Designing a nanobody against a plasmid stabilization system protein

The binder covers a largely helical surface of its target, a plasmid stabilization system protein from Planctomycetota, where leucines and alanines lie among charged side chains.

Target sequence: MNYQVRVLAKARRDLESILRYIALKSPAGAARLLGRFQAEMKRLEREPYASAVAPEADEVGEEVRHALFRTRAGRTYRAIFVIVGEEVRILRVRGSGQPPVRDWELKE

Starting nanobody sequence: QVQLQESGGGLVQPGGSLRLSCAASGLTFSDYFVSWYRQAPGKERELVATTAPNSGDTQYADSVKGRFTISRDNAKNTVSLQMNSLKPEDTAVYYCNLFSIPYLRITEYWGQGTQVTVSS

Predicted starting complex, target first:
């Protein structure tokens, strides 16, 4: 309730690509993952600092955090974000097995 | 409003073939995943085949691979399911489904279904 969550264009495109890949095999699975993402964004409105600092923080030199969300199948995804004033900016979305996001990939 | 109409169902002997068609109106068909689902009596509805909007990638249930082929014609807003080497186990109501997730909003449409009966 203290923060405005903003999903930036690169993060939205990342998630859409993930959802399209899942939807080829399971439209219902894609819908469930989107619901989990939306629930996690609601949590970030209240408690963004409860999310851990992301591995990307070392390279970027900033306090980059990640919020985790998953389907019932157990695959985990990471919404990578920063907090700027009262705004939570979702920069990228990655699967848990993907390499850490590089500094230049976090720029708009 | 958006309407989906399946056609091509019917009665066929084992080993025979049918071609299902799904026609859509009221939307831009090329933006959607198009899937065929089927539901046999007393069973849950299951995904049979899907074709992706941009890449044209396809996916099939293991039980139909090599026998069924999904194809789409975006200019005509239609998708077809060619069903060959039909078995009694393929007996079901077949449904056309459109699914899209632009801007993180789910849009989904269902047809009313067409009966396929494979009888020995």
């Amino acid at each position: 309730m203290n923060y405005q969550v903003r999903v930036l264009a690169k993060a939205r495109r990342d998630l859409e690509s993930i959802l399209r890949y899942i939807a080829l095999k399971s439209p219902a699975g894609a819908a469930r993952l989107l619901g989990r993402f939306q629930a996690e964004m609601k949590r970030l409105e209240r408690e963004p600092y409860a999310s851990a600092v992301a591995p990307e923080a070392d390279e970027v030199g900033e306090e980059v955090r990640h919020a985790l969300f998953r389907t019932r199948a157990g695959r985990t995804y990471r919404a990578i974000f920063v907090i700027v004033g009262e705004e939570v900016r979702i920069l990228r979305v990655r699967g848990s097995g993907q390499p850490p996001v590089r500094d230049w990939e976090l720029k708009e | 409003q958006v309407q989906l109409q399946e056609s091509g169902g019917g009665l066929v002997q084992p080993g025979g073939s049918l071609r299902l068609s799904c026609a859509a109106s009221g939307l831009t068909f090329s933006d959607y995943f198009v899937s065929w689902y089927r539901q046999a009596p007393g069973k849950e509805r299951e995904l049979v085949a899907t074709t992706a909007p941009n890449s044209g990638d396809t996916q099939y249930a293991d039980s139909v691979k090599g026998r069924f082929t999904i194809s789409r014609d975006n200019a005509k807003n239609t998708v077809s399911l060619q069903m060959n080497s039909l078995k009694p186990e393929d007996t079901a109501v077949y449904y056309c489904n459109l699914f899209s997730i632009p801007y993180l909003r789910i849009t989904e449409y269902w047809g009313q279904g067409t009966q396929v009966t494979v009888s020995s």

Residues are numbered sequentially along each chain, without an antibody numbering scheme. The covered surface runs from target R12 to L34, and the nanobody meets it with its loops CDR1, CDR2 and CDR3. Every structure here, and every gain, loss or neutral effect, is a computational estimate rather than a measurement. Each trial makes one substitution in the best design so far and is compared with it.

What happens with D to Y at position 57, in CDR2? Result: predicted binding is greatly reduced. The aspartate only grazes target L24, and with tyrosine the binder can no longer be placed reliably. The ring may be too bulky here, though there are no dependable contacts to confirm it.

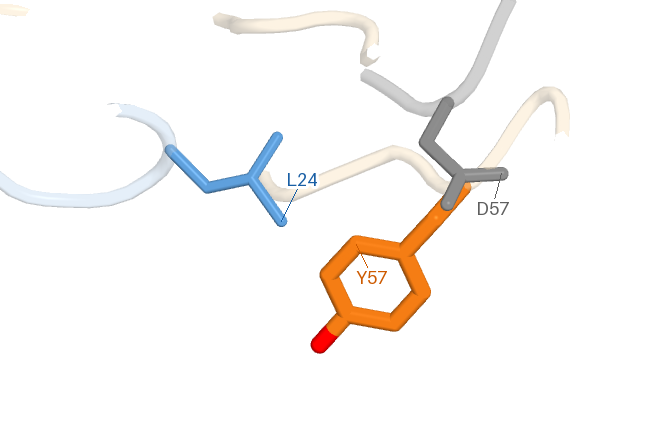
D to Y at binder position 57 near target L24, with the old side chain in gray, the new one in orange and target residues in blue. Each close-up shows one of several predicted models, with close polar atoms joined by dashes; the description keeps to bonds found in a majority of the models.

How does A to Y at position 52, also in CDR2, fare? Result: it is strongly disfavored by the calculation. The alanine lies just within reach of target L24, while the tyrosine variant has no trustworthy binding arrangement. There may be too little room for a ring.

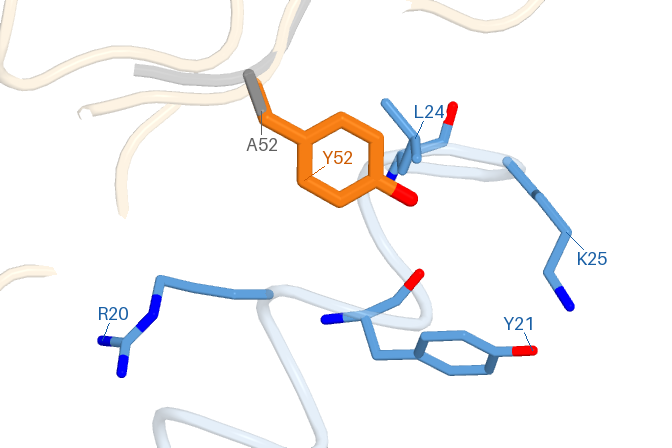
A to Y at binder position 52, laid onto the earlier design's pose, with target R20, Y21, L24 and K25.

What about T to A at position 58, in the same loop? Result: the substitution is predicted to be tolerated. Both residues merely brush target L24, so threonine's hydroxyl and extra methyl appear to contribute little. The starting design is kept.

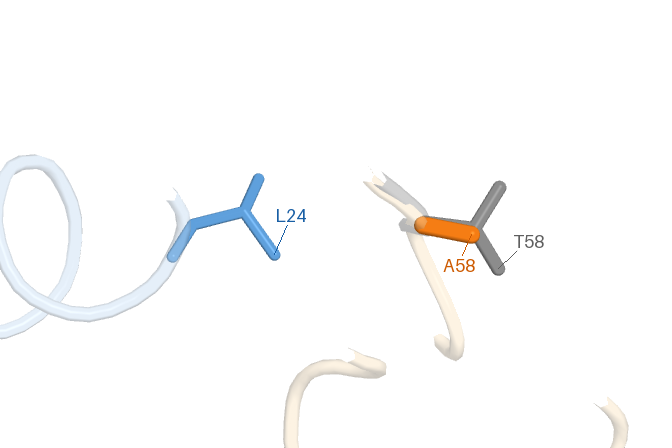
T to A at binder position 58, with target L24.

What does Y to K at position 103, in CDR3, do? Result: predicted binding is reduced. Either residue forms a hydrogen bond from its backbone to target E16, so the contacts do not explain the loss. One possibility is that lysine's positive charge sits poorly near target R12.

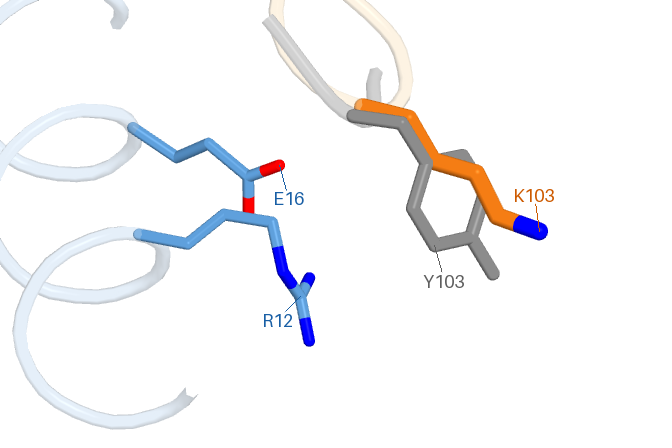
Y to K at binder position 103, with target R12 and E16.

How does the interface respond to S to Y at position 35, in CDR1? Result: the calculation favors it. Serine hardly reaches target P27, whereas tyrosine rests against that proline and forms a hydrogen bond to the backbone of target A23. The longer side chain seems to span a gap, supplying both a nonpolar face and a polar tip. Y35 is carried forward.

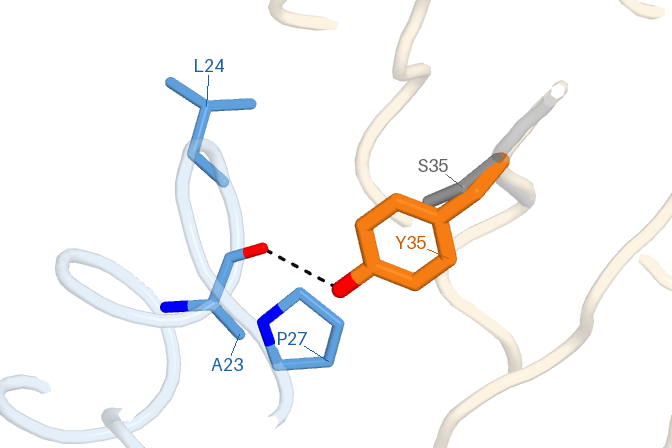
S to Y at binder position 35, with target A23, L24 and P27.

What follows from F to W at position 99, in CDR3? Result: predicted binding is improved. Both rings lie against target A23, P27 and A30, so the gain involves no new partner. These small nonpolar residues probably leave an open patch that the broader tryptophan covers more fully. W99 joins Y35 in the best design so far.

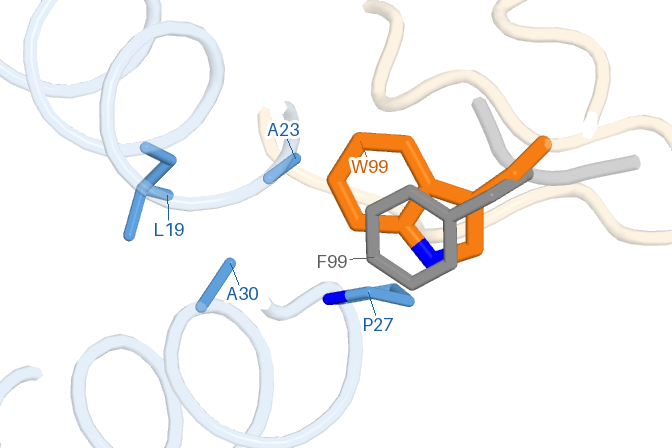
F to W at binder position 99, with target L19, A23, P27 and A30.

What is the effect of Y to F at position 103? Result: predicted binding is essentially unchanged. In the present design the tyrosine leans on target R12 while its backbone bonds to target E16, and phenylalanine does the same. The hydroxyl therefore looks dispensable, but removing it brings no gain and Y103 stays.

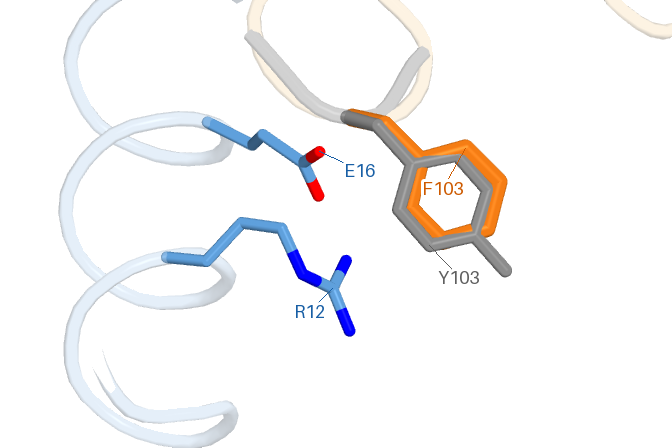
Y to F at binder position 103, with target R12 and E16.

What comes of T to S at position 28, in CDR1? Result: the calculation is neutral toward it. Neither residue keeps up any contact with the target, which fits a conservative change outside the interface having little effect. The binder keeps T28.

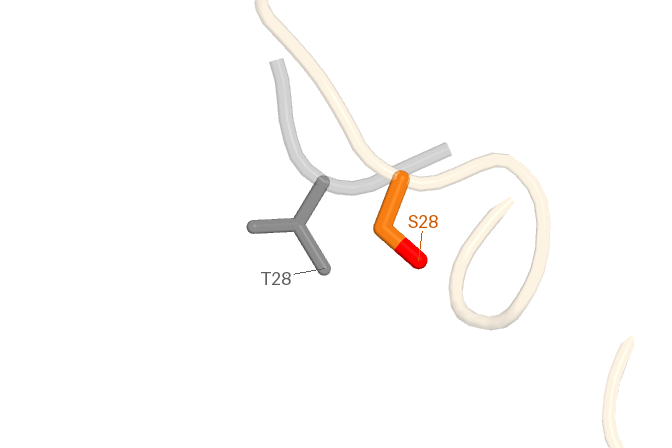
T to S at binder position 28, with no target residue close enough to be drawn.

How does I to E at position 101, in CDR3, turn out? Result: it is predicted to be severely damaging. Isoleucine nestles against target L19, while the glutamate variant gives no reliable model of the complex. A likely reason is that a charged group pays heavily for losing its water beside a leucine, and nearby target E16 may also repel it.

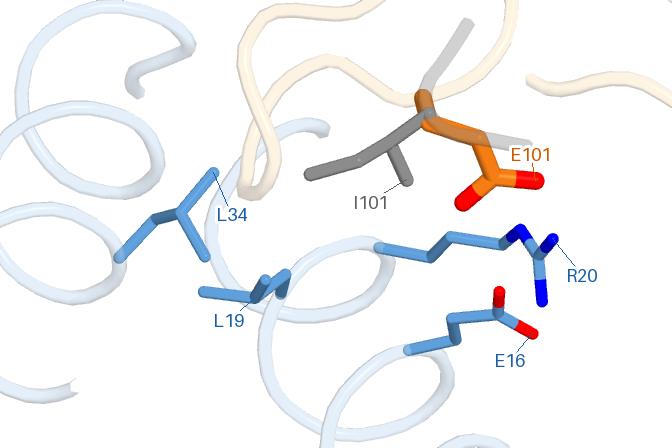
I to E at binder position 101, laid onto the earlier design's pose, with target E16, L19, R20 and L34.

What happens with L to Y at position 104, further along CDR3? Result: predicted binding drops sharply. Leucine fits against target R12, L15 and E16, and its backbone forms a hydrogen bond to E16. Tyrosine keeps R12 and L15 and reaches target V7 and L34, but loses both interactions with E16. The longer side chain may lever the loop away from that anchor.

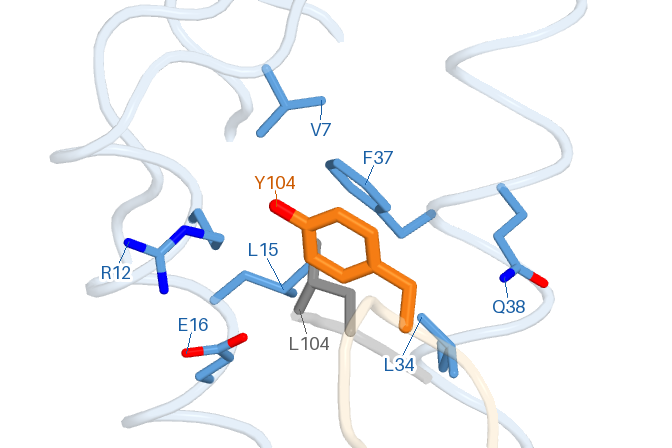
L to Y at binder position 104, with target V7, R12, L15, E16, L34, F37 and Q38.

What about Y to W at position 35? Result: the calculation strongly disfavors it. Tryptophan spreads over target A23, L24, K25 and P27, but tyrosine's hydrogen bond to the A23 backbone is gone. Binder T50 also loses its hydrogen bond to the backbone of target L24, and binder D57 loses contact with that leucine. The wider ring seems to disturb its neighbors, showing that touching more residues need not mean a better fit.

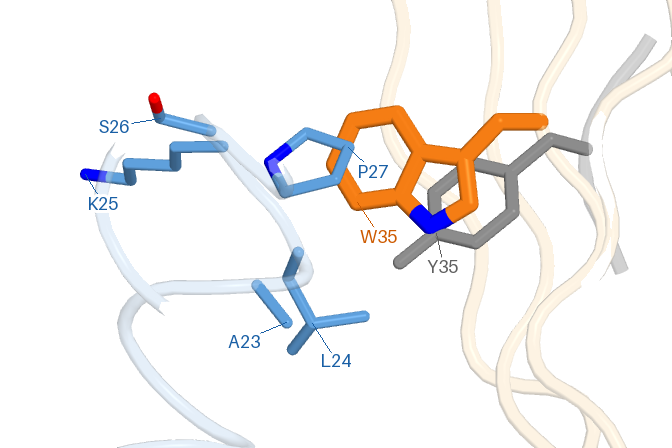
Y to W at binder position 35, with target A23, L24, K25, S26 and P27.

How does W to L at position 99 fare? Result: predicted binding is much reduced. Where tryptophan covers target A23, P27 and A30, leucine only skims P27, and a new contact between binder I101 and target R20 does not make up for it. Taken with the phenylalanine comparison, this suggests that the patch rewards a broad ring and that being nonpolar is not enough.

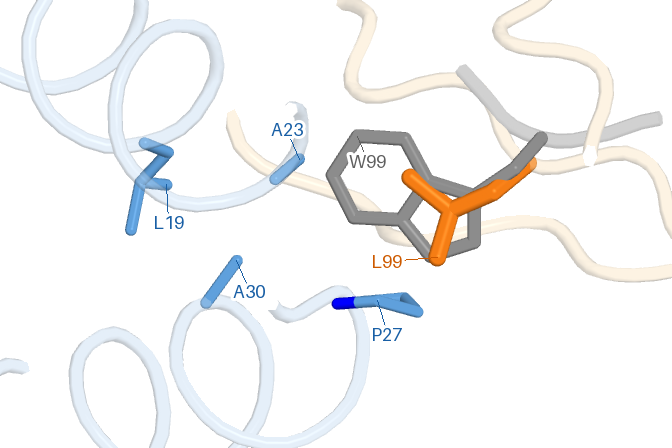
W to L at binder position 99, with target L19, A23, P27 and A30.

What does Y to Q at position 103 do? Result: it is predicted to be tolerated, with no clear gain. Glutamine preserves the contact with target R12 and the backbone bond to target E16, and adds a hydrogen bond to R12. A ring is apparently unnecessary, and among the residues tried here only the positively charged one fares worse. Y103 remains.

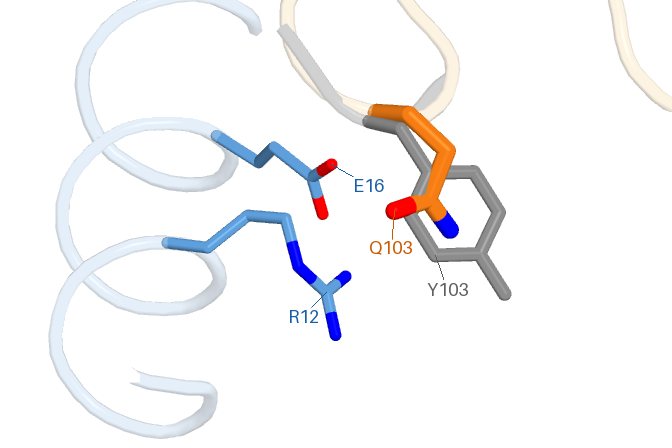
Y to Q at binder position 103, with target R12 and E16.

What is the effect of P to K at position 102, in CDR3? Result: the substitution is predicted to be advantageous. Lysine, like proline, makes only glancing contact with target E16. The difference appears next door, where binder I101 now lies against target R20 and bonds to it through its own backbone. Removing proline's rigid ring may let the loop settle closer, though attraction between lysine and E16 could also help. K102 is carried forward with Y35 and W99.

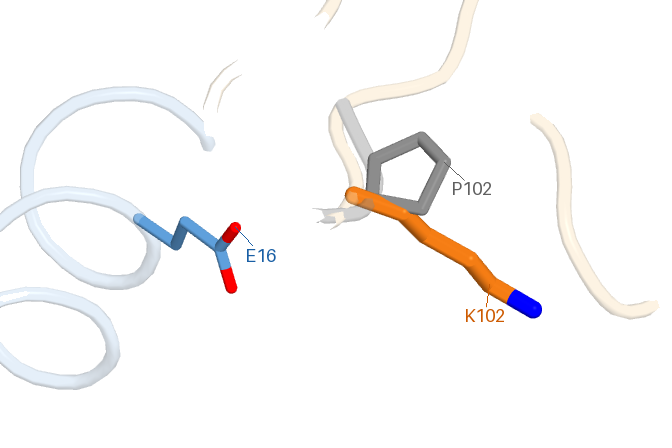
P to K at binder position 102, with target E16.

What follows from F to E at position 33, in CDR1? Result: it is heavily disfavored by the calculation. Phenylalanine lies across target R20, A23 and L24, while glutamate retains only L24 and forms no salt bridge with R20. The neighbors rearrange: binder Y35 presses on target A23 and L24, binder W99 trades target P27 for R20, and binder Q59 leaves L24. The ring probably provides nonpolar cover that a carboxylate cannot replace.

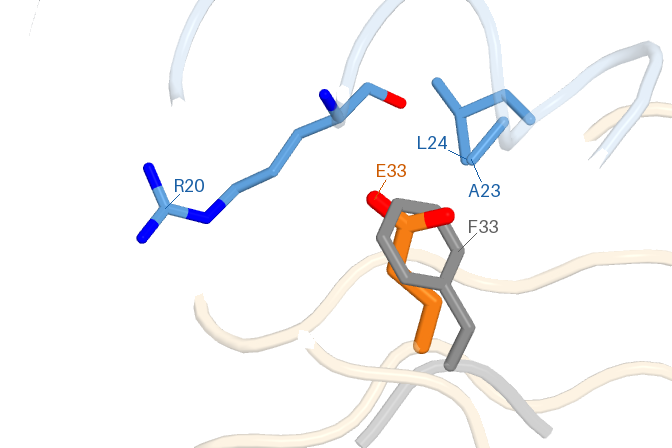
F to E at binder position 33, with target R20, A23 and L24.

How does A to G at position 52 turn out? Result: predicted binding stays about the same. Alanine's faint contact with target L24 disappears at no evident cost. Given the tyrosine outcome, staying small seems to matter more here than touching the target. A52 is retained.

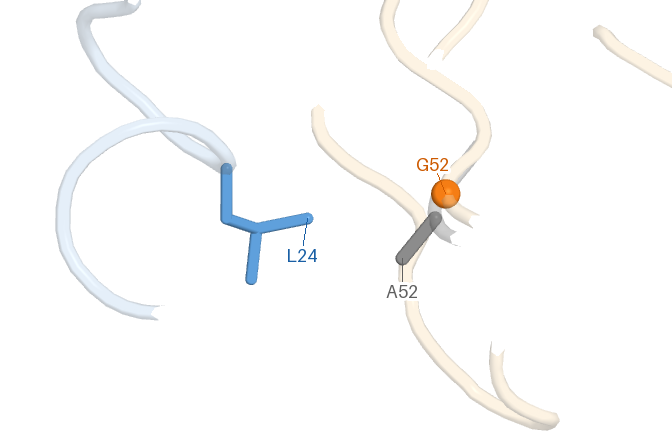
A to G at binder position 52, with target L24.

What comes of L to R at position 104? Result: it is predicted to be highly damaging. Leucine's contacts with target R12, L15 and E16 give way to a hydrogen bond from the new residue's backbone to target Q38. The binder shifts on the target, and its I101 loses both interactions with target R20. Arginine, like tyrosine, is longer and more polar than leucine and probably fits this site poorly, and target R12 may also repel it. L104 stays.

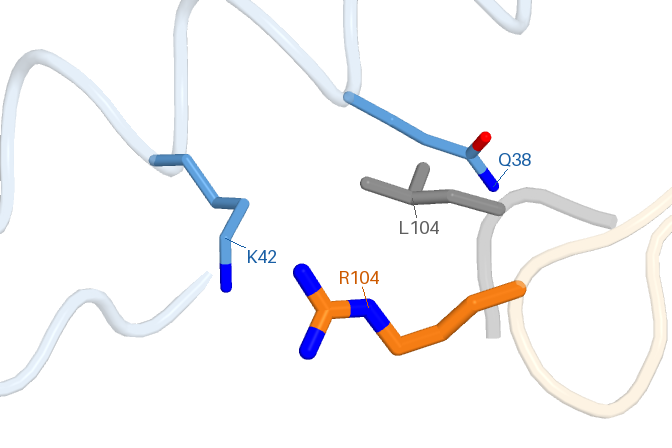
L to R at binder position 104, with the old binder laid onto the new pose and target Q38 and K42 drawn.

The best design overall combines S to Y at position 35, F to W at position 99 and P to K at position 102. Its predicted binding is greatly improved over the start, and its interface is modelled with confidence.

Final nanobody sequence: QVQLQESGGGLVQPGGSLRLSCAASGLTFSDYFVYWYRQAPGKERELVATTAPNSGDTQYADSVKGRFTISRDNAKNTVSLQMNSLKPEDTAVYYCNLWSIKYLRITEYWGQGTQVTVSS

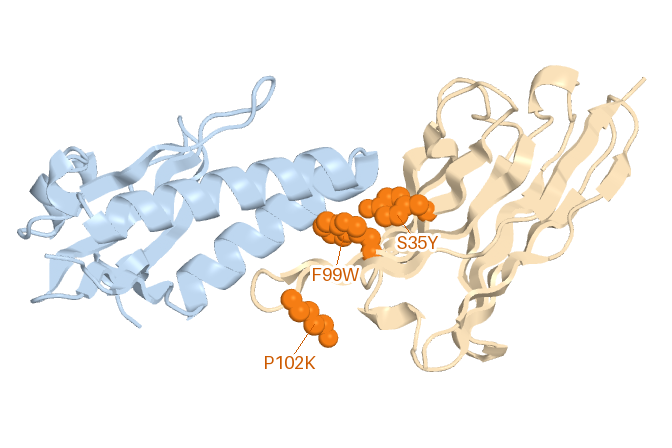
The whole final complex, with the target in pale blue, the binder in pale orange and the side chains that differ from the start as orange spheres.

Against this target, the predictions favor aromatic cover over the stretch from target R20 to A30, with each ring suited to its site: phenylalanine at binder position 33, tryptophan at 99, and tyrosine at 35, where it can bond to the target backbone. They favor aliphatic side chains at binder positions 101 and 104, facing target L19 and L15, along with hydrogen bonds from the CDR3 backbone to target E16 and R20. Lysine is preferred to proline at binder position 102. Binder T50, D57 and Q59 surround target L24, and binder I106 meets target A31 and L34, although the preferences at 50, 59 and 106 are untested.

The predictions leave some freedom in the binder for small residues at positions 28, 52 and 58, and for phenylalanine or glutamine at 103. They weigh against glutamate at 33 or 101, lysine at 103, tyrosine or arginine at 104, tyrosine at 52 or 57, tryptophan at 35, and leucine at 99.